# Design review: a nanobody against a DUF4287 protein

The target is a DUF4287 domain-containing protein from Actinomycetes, possibly one domain of a longer chain.

Target sequence: MSFQAYLDNIETKTGRTPRQLIDEATEQGFDEKTKAGEILTWLSDAYGLGKGHGMAIVHVLKNGDRVGTEPEPLWLDGKASKPGR

The site is a largely polar surface of helices and adjoining loops, with both acidic and basic side chains. The binder is a nanobody that reaches it through all three CDRs and part of its framework.

Starting nanobody: QVQLQESGGGLVQAGGSLRLSCAASGSIISINIMGWYRQAPGKQRELVAAINKKGRIHYANSVKGRFTISRDNAANTVYLQMNSLKPEDTAVYYCNVLVRLGPRKTRDYWGQGTQVTVSS

Folding the sequences together gives this model.
């Protein structure tokens, strides 16, 4: 399962786009220096996300929309707005 | 408890316009996200548009340039202005709000749905 597939599944489970979740996390005062455990606990409590899916959101909050040397950036703005489809 | 009241749906000819409204009432600390989803027969519900309390907006590709979402925070109301309507826009439109109940607690509320039918 690709990283993008993880993000798409998060949207299916929560009804929220990855961008929406990042915006809400930023509102909580979380940033790239926040310990992953704090963010994961919040994602579980507020959105019901397990650690696997929660770590994908933690990655995006800390590192932005890039995964290693992947040719395309992650799409954060929801399945309905994906480019080229 | 939060209640949602939707209005503004109906039957319209292709190329026409409709304006949907959804007012939230009840015990509300804040409404973090307001939005509209739609579901056509035999299809999955899809995001149409959403707006957070700081004004970040999402649109589905199929409605960009034709639909405009806005919110009135004082009235806890979200609007969807739907212009240049097409038969493909025919669906039940649902209001959705994400309400903050506490520092780590949120809850989704959904409207009852309003039918939009676009005739050719």
């Amino acid at each position: 399962m690709s990283f993008q597939a993880y993000l798409d599944n998060i949207e299916t489970k929560t009804g929220r786009t990855p961008r929406q979740l990042i915006d809400e996390a930023t509102e909580q005062g979380f940033d790239e220096k926040t310990k992953a455990g704090e963010i994961l606990t919040w994602l579980s409590d507020a959105y019901g996300l397990g650690k696997g899916h929660g770590m994908a959101i933690v990655h995006v909050l800390k590192n932005g929309d890039r995964v290693g040397t992947e040719p395309e950036p992650l799409w954060l703005d929801g399945k309905a707005s994906k480019p080229g489809r | 408890q939060v209640q949602l009241q939707e209005s503004g749906g109906g039957l319209v000819q292709a190329g026409g316009s409709l304006r949907l409204s959804c007012a939230a009432s009840g015990s509300i600390i804040s409404i973090n996200i307001m939005g509209w989803y739609r579901q056509a027969p035999g299809k999955q519900r899809e995001l149409v548009a959403a707006i957070n309390k700081k004004g970040r907006i999402h649109y589905a590709n199929s409605v960009k340039g034709r639909f405009t979402i806005s919110r009135d925070n004082a009235a806890n109301t979200v609007y969807l202005q739907m212009n240049s309507l097409k038969p493909e826009d025919t669906a039940v439109y649902y209001c959705n709000v994400l309400v903050r109940l506490g520092p780590r607690k949120t809850r989704d509320y959904w409207g009852q749905g309003t039918q939009v039918t676009v005739s050719s």

Numbering is sequential along each chain and follows no antibody scheme. Every structure and binding effect here is computed, not measured.

## CDR contacts around the target helices

Round 1 tests N32Y, which in the modelling appears to compromise binding severely. In CDR1, Asn32 hydrogen-bonds to target Glu24 and rests against it. The variant cannot be placed reliably, perhaps because a tyrosine ring is too large for that short polar contact.

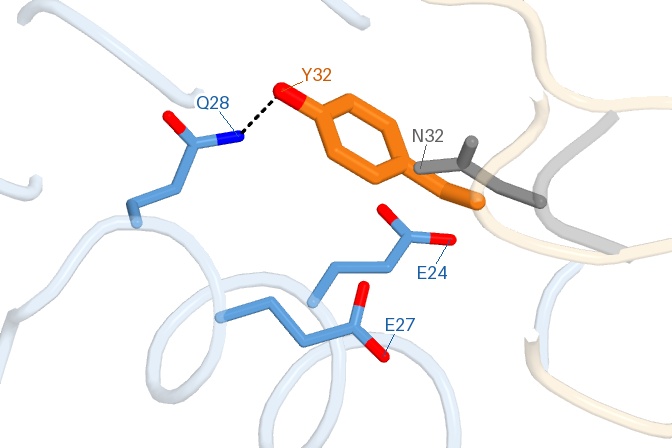
N32Y near target Glu24, Glu27 and Gln28, with the old side chain gray, the new one orange and target residues blue. Dashes in these pictures mark polar contacts in a single prediction; the description keeps to bonds found in a majority of the models.

In round 2, D108E is predicted to be very harmful to binding. Asp108 in CDR3 forms a salt bridge with target Arg16. Glutamate keeps the charge, yet no dependable complex emerges, suggesting that side-chain length matters too.

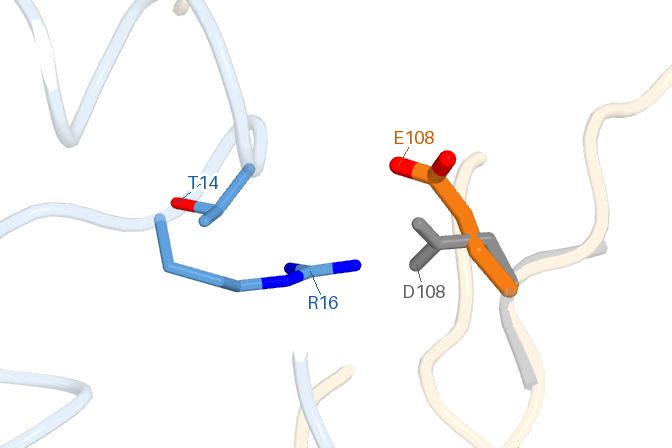
D108E laid onto the earlier pose, with target Thr14 and Arg16.

With R56Y/T106R in round 3, predicted affinity sinks far below the current lead. Arg56 in CDR2 pairs with target Asp23 and packs against it and the like-charged Arg19. Thr106 in CDR3 hydrogen-bonds to the backbone of target Ala46. The variant's placement is uncertain, and the two edits cannot be separated.

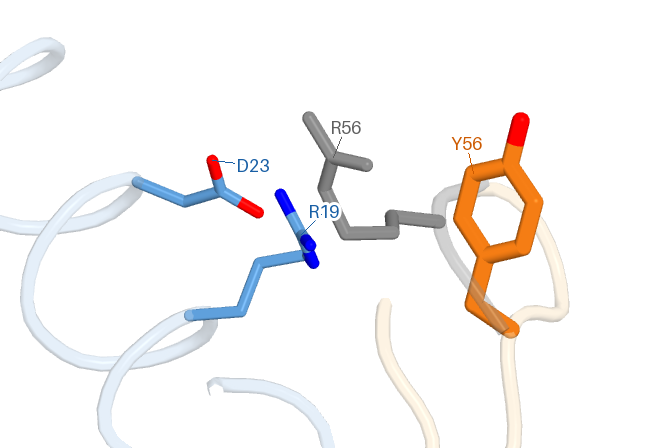
R56Y beside target Arg19 and Asp23.

Benchmarked against the current lead, L98M in round 4 ranks lower for predicted binding. Leu98 in CDR3 lies against target Arg16 and Tyr47. Methionine keeps both and adds Glu24, but the binder's Pro103 loses its backbone hydrogen bond to target Gln28. The longer chain may disturb the loop.

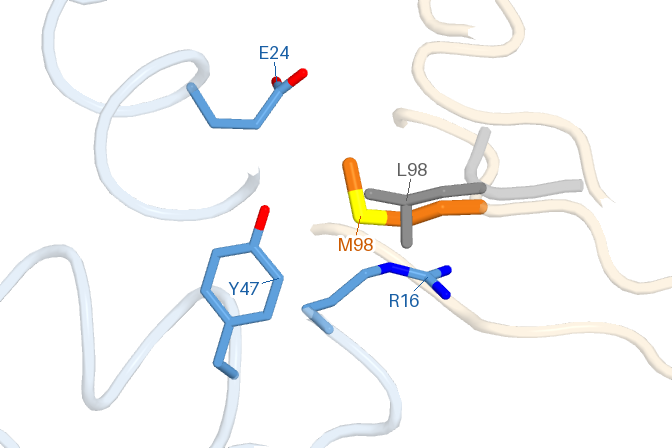
L98M among target Arg16, Glu24 and Tyr47.

Round 5, N32Y/K54R, appears to weaken modelled binding drastically. Lys54 in CDR2 only grazes target Glu27, while Asn32 again gives up its bond to target Glu24. No reliable arrangement results. N32Y does this alone, so little is learned about K54R.

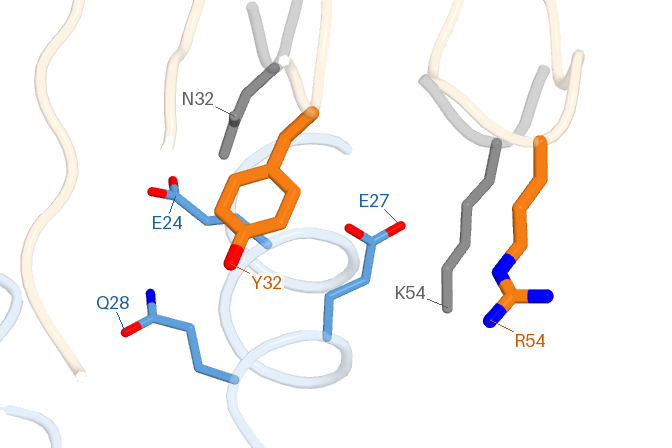
N32Y/K54R near target Glu24, Glu27 and Gln28.

## Along the CDR3 loop

For binding to the target, T106A in round 6 is computed to be highly damaging. Alanine lacks the hydroxyl that Thr106 offers the backbone of target Ala46, and the complex becomes uncertain. Either that bond or threonine's branched shape could matter here.

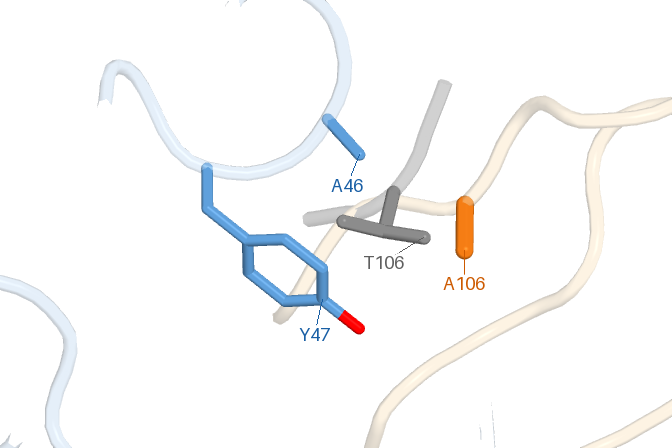
T106A beside target Ala46 and Tyr47.

The predicted affinity of R104L, round 7, falls well below the current lead. The binder's Arg104 packs against target Asp45, forms a salt bridge with it and shares a backbone hydrogen bond with Ala46. The leucine variant has no trustworthy placement, plausibly because the charge pair is gone.

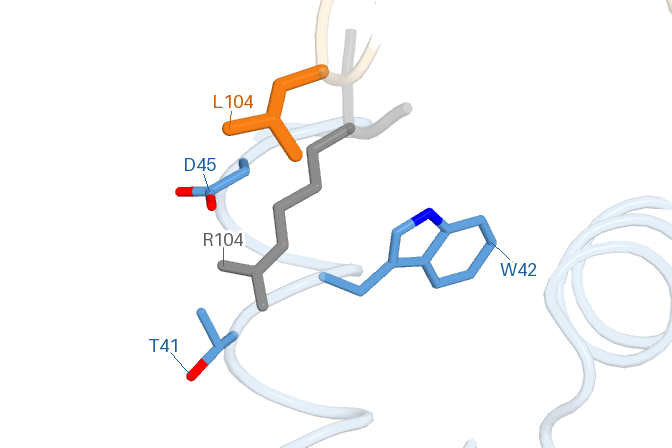
R104L laid onto the earlier pose, with target Thr41, Trp42 and Asp45.

P103N in round 8 ranks far lower for predicted binding. The binder's Pro103 hydrogen-bonds to target Gln28 through its backbone, as asparagine could in principle. The variant's position is nevertheless unresolved, so proline's rigidity may help shape the loop.

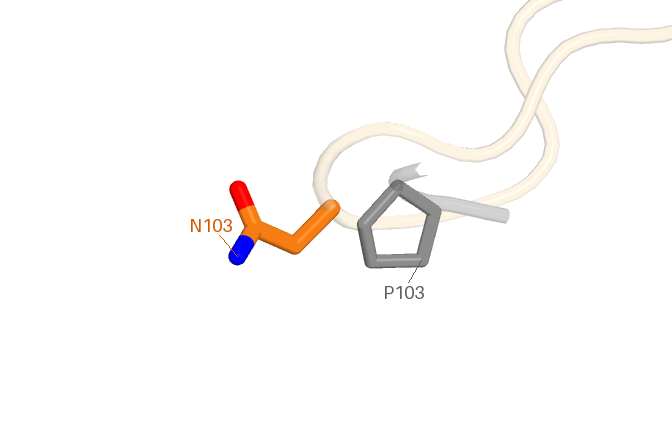
P103N, with no target residue close enough to be drawn.

## CDR2 and CDR3 at the edges of the site

In round 9, Y59Q appears to boost modelled binding, and it becomes the current lead. Tyr59 in CDR2 only brushes target Ser81, and so does glutamine. The contacts do not explain the gain.

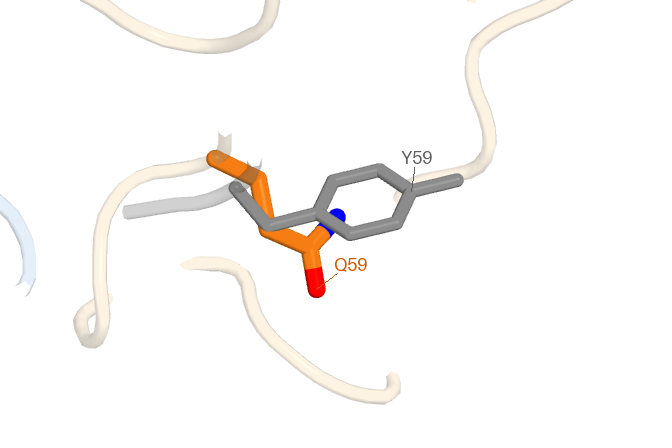
Y59Q, with no target residue near enough to be drawn.

H58N/T106A, round 10, is predicted to do major harm to binding. His58 in CDR2 hydrogen-bonds to target Thr17 and nestles against it, Arg19, Gln20 and Asp77. Thr106 again loses the hydroxyl that reaches target Ala46. The variant docks unreliably, but so does T106A alone, leaving the effect of H58N unknown.

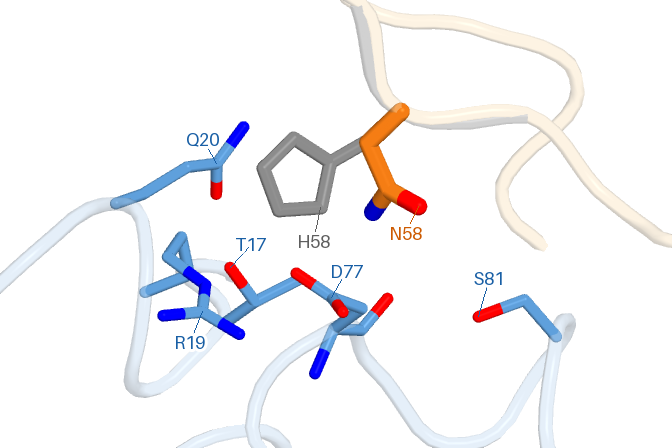
H58N laid onto the earlier pose, with target Thr17, Arg19, Gln20, Asp77 and Ser81.

With R100Q in round 11, predicted affinity rises above the current lead, and the edit is kept. Arg100 in CDR3 pairs with target Glu24 in the starting model, but by now merely skims Gln28. The shorter, neutral glutamine hydrogen-bonds to that residue, which may explain the gain. The binder's Ile33 and Tyr37 also pick up target Arg16, and its Lys53 packs against target Glu27, while its Pro103 and Thr106 lose their hydrogen bonds.

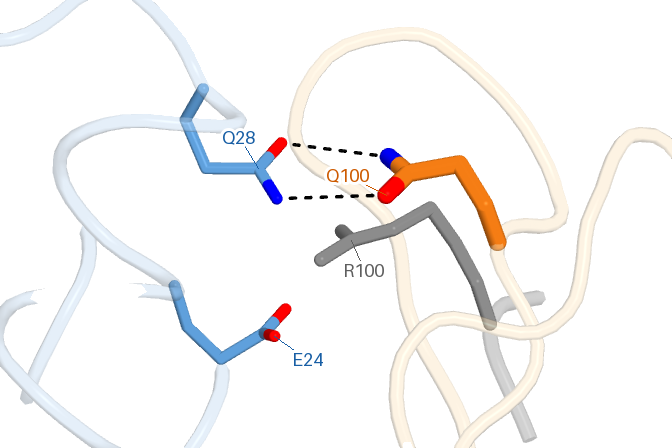
R100Q near target Glu24 and Gln28.

Against this lead, N52L/T106R in round 12 ranks much lower for predicted binding. Leucine cannot reproduce the hydrogen bond from Asn52 in CDR2 to target Asp23. Arginine adds bulk and charge where Thr106 lightly touches target Gln28 and Ala46. Either could account for the uncertain complex.

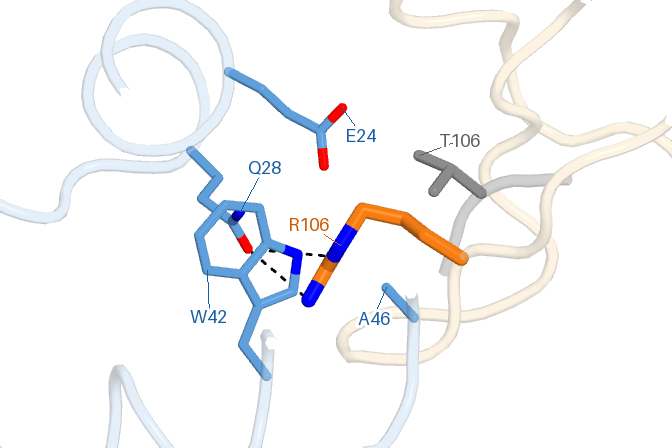
T106R among target Glu24, Gln28, Trp42 and Ala46.

## Facing the acidic helix and the aromatic patch

Round 13, L98F, appears to compromise modelled binding. The binder's Leu98 now leans on target Glu24, and phenylalanine extends that packing to Trp42, Ala46 and Tyr47. The binder's Tyr37, Arg104 and Thr106 gain contacts too. As with methionine, wider contact brings no benefit, which suggests leucine's size fits better.

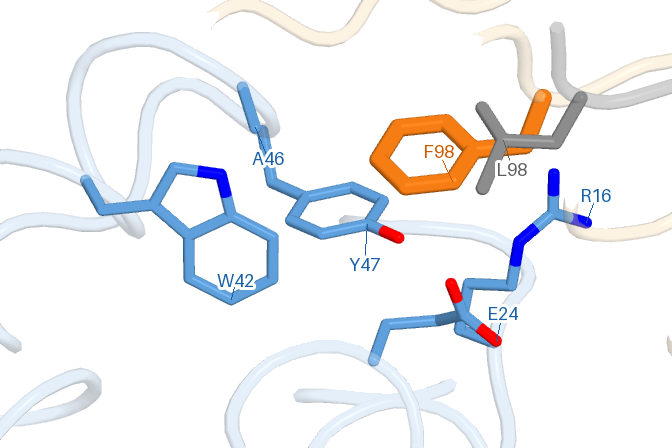
L98F among target Arg16, Glu24, Trp42, Ala46 and Tyr47.

R56S in round 14 is computed to be very harmful to binding. Serine makes no lasting target contact, giving up the salt bridge to target Asp23 and the packing on it and Arg19. New contacts from the binder's Tyr37 and Arg104 do not compensate. Arg56 seems worth keeping despite the positive charge nearby.

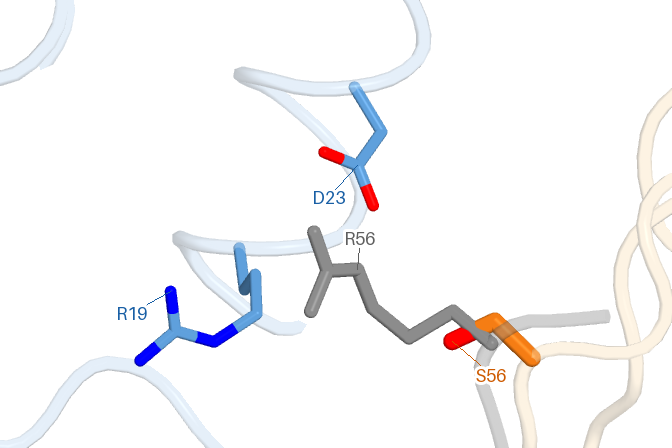
R56S beside target Arg19 and Asp23.

The predicted affinity of K54R/T106V, round 15, climbs above the current lead, and both edits carry forward. Lys54 by now forms a salt bridge with target Glu27, and arginine keeps it while adding packing. Valine retains threonine's branched shape and lightly touches target Trp42 and Tyr47 as well as Gln28 and Ala46. The binder's Arg104 gains a backbone hydrogen bond to target Trp42, and its Tyr37 loses the bond to target Arg16. Neither edit can be credited alone.

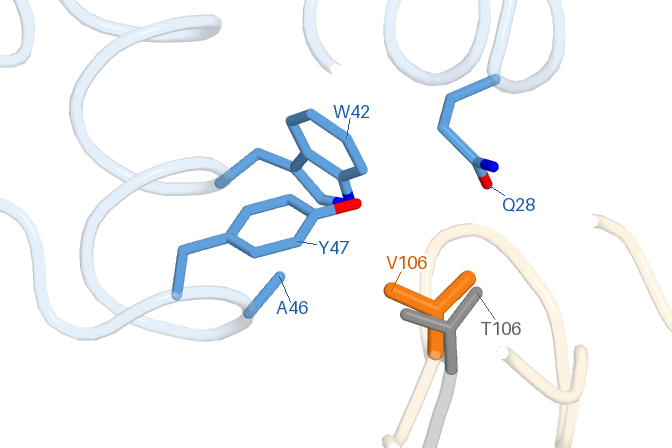
T106V near target Gln28, Trp42, Ala46 and Tyr47.

## Around target Gln28 and Thr17

H58W/Q100L in round 16 ranks below the current lead for predicted binding. Tryptophan keeps the hydrogen bond to target Thr17 and adds one to Asp77, but leucine drops the bond to target Gln28 and finds no stable partner. The binder's Leu98 and Arg104 gain packing, while its Ile33, Asn52 and Lys53 each lose a contact. Either edit may be responsible.

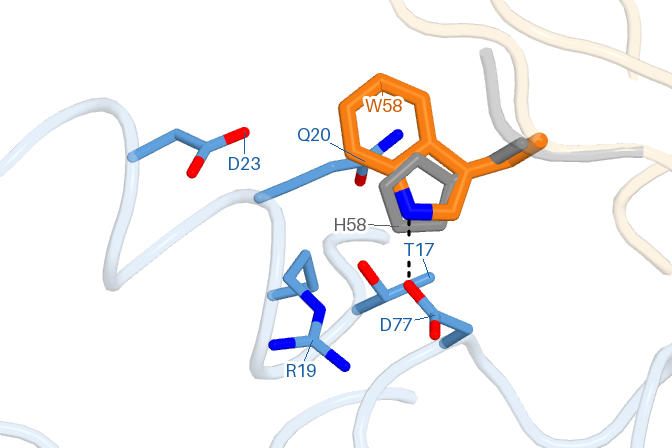
H58W among target Thr17, Arg19, Gln20, Asp23 and Asp77.

In round 17, R104A appears to reduce modelled binding. The binder's Arg104 now pairs with target Glu38, packs against Phe30 and hydrogen-bonds to the backbone of Gln28. Alanine keeps only its own backbone bonds to target Gln28 and Trp42. As with leucine, losing the long, charged side chain is the likely cost.

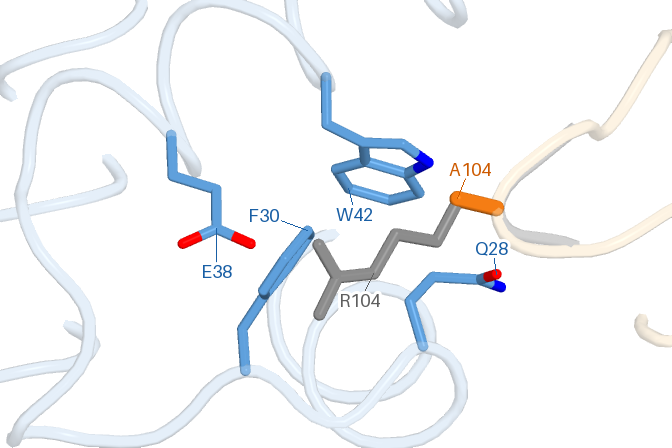
R104A near target Gln28, Phe30, Glu38 and Trp42.

Q100S, round 18, is predicted to be detrimental to binding. Serine is polar but apparently too short to hold target Gln28 as glutamine does. The binder's Leu98 and Arg104 gain packing on target Tyr47 and Trp42 respectively, while its Ile33 loses target Arg16.

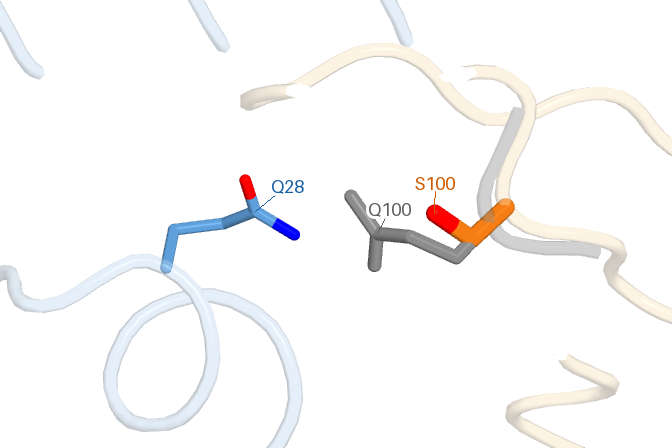
Q100S beside target Gln28.

## What this target wants

The best design carries K54R/Y59Q/R100Q/T106V. Its predicted binding is far better than the starting nanobody's, and its interface is modelled with confidence.

Final nanobody: QVQLQESGGGLVQAGGSLRLSCAASGSIISINIMGWYRQAPGKQRELVAAINKRGRIHQANSVKGRFTISRDNAANTVYLQMNSLKPEDTAVYYCNVLVQLGPRKVRDYWGQGTQVTVSS

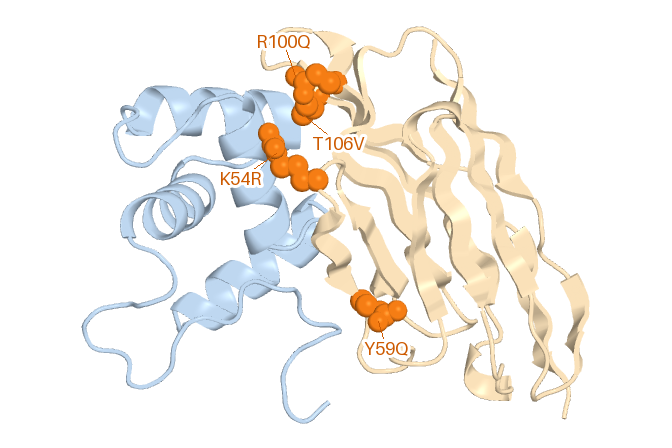
The final complex, with the target pale blue, the binder pale orange and side chains that differ from the start as orange spheres.

The predictions favor matching both charge and reach. On the binder, that means Arg56 against target Asp23, Asp108 against target Arg16, and Arg104 against an acid, here target Glu38. They also favor the binder's compact Asn32 at target Glu24, Gln100 at target Gln28, Leu98 over larger hydrophobic residues, and Pro103 within CDR3. Gln59 is preferred to tyrosine for no evident reason.

The evidence is less direct elsewhere on the binder. Arg54 sits with Lys53 at target Glu27, but Arg54 and Val106 are supported only as a pair. Asn52 at target Asp23 and His58 at target Thr17 are never edited alone, and Ile33, Tyr37, Asn61 and Asn96 make contacts that go untested.

The predictions argue against extra bulk at binder positions 32 and 98, lengthening Asp108, removing the charge at 56 or 104, shortening Gln100 and trimming position 106 to alanine. Added packing alone is a poor guide on this surface, where well-placed polar partners seem to count for more.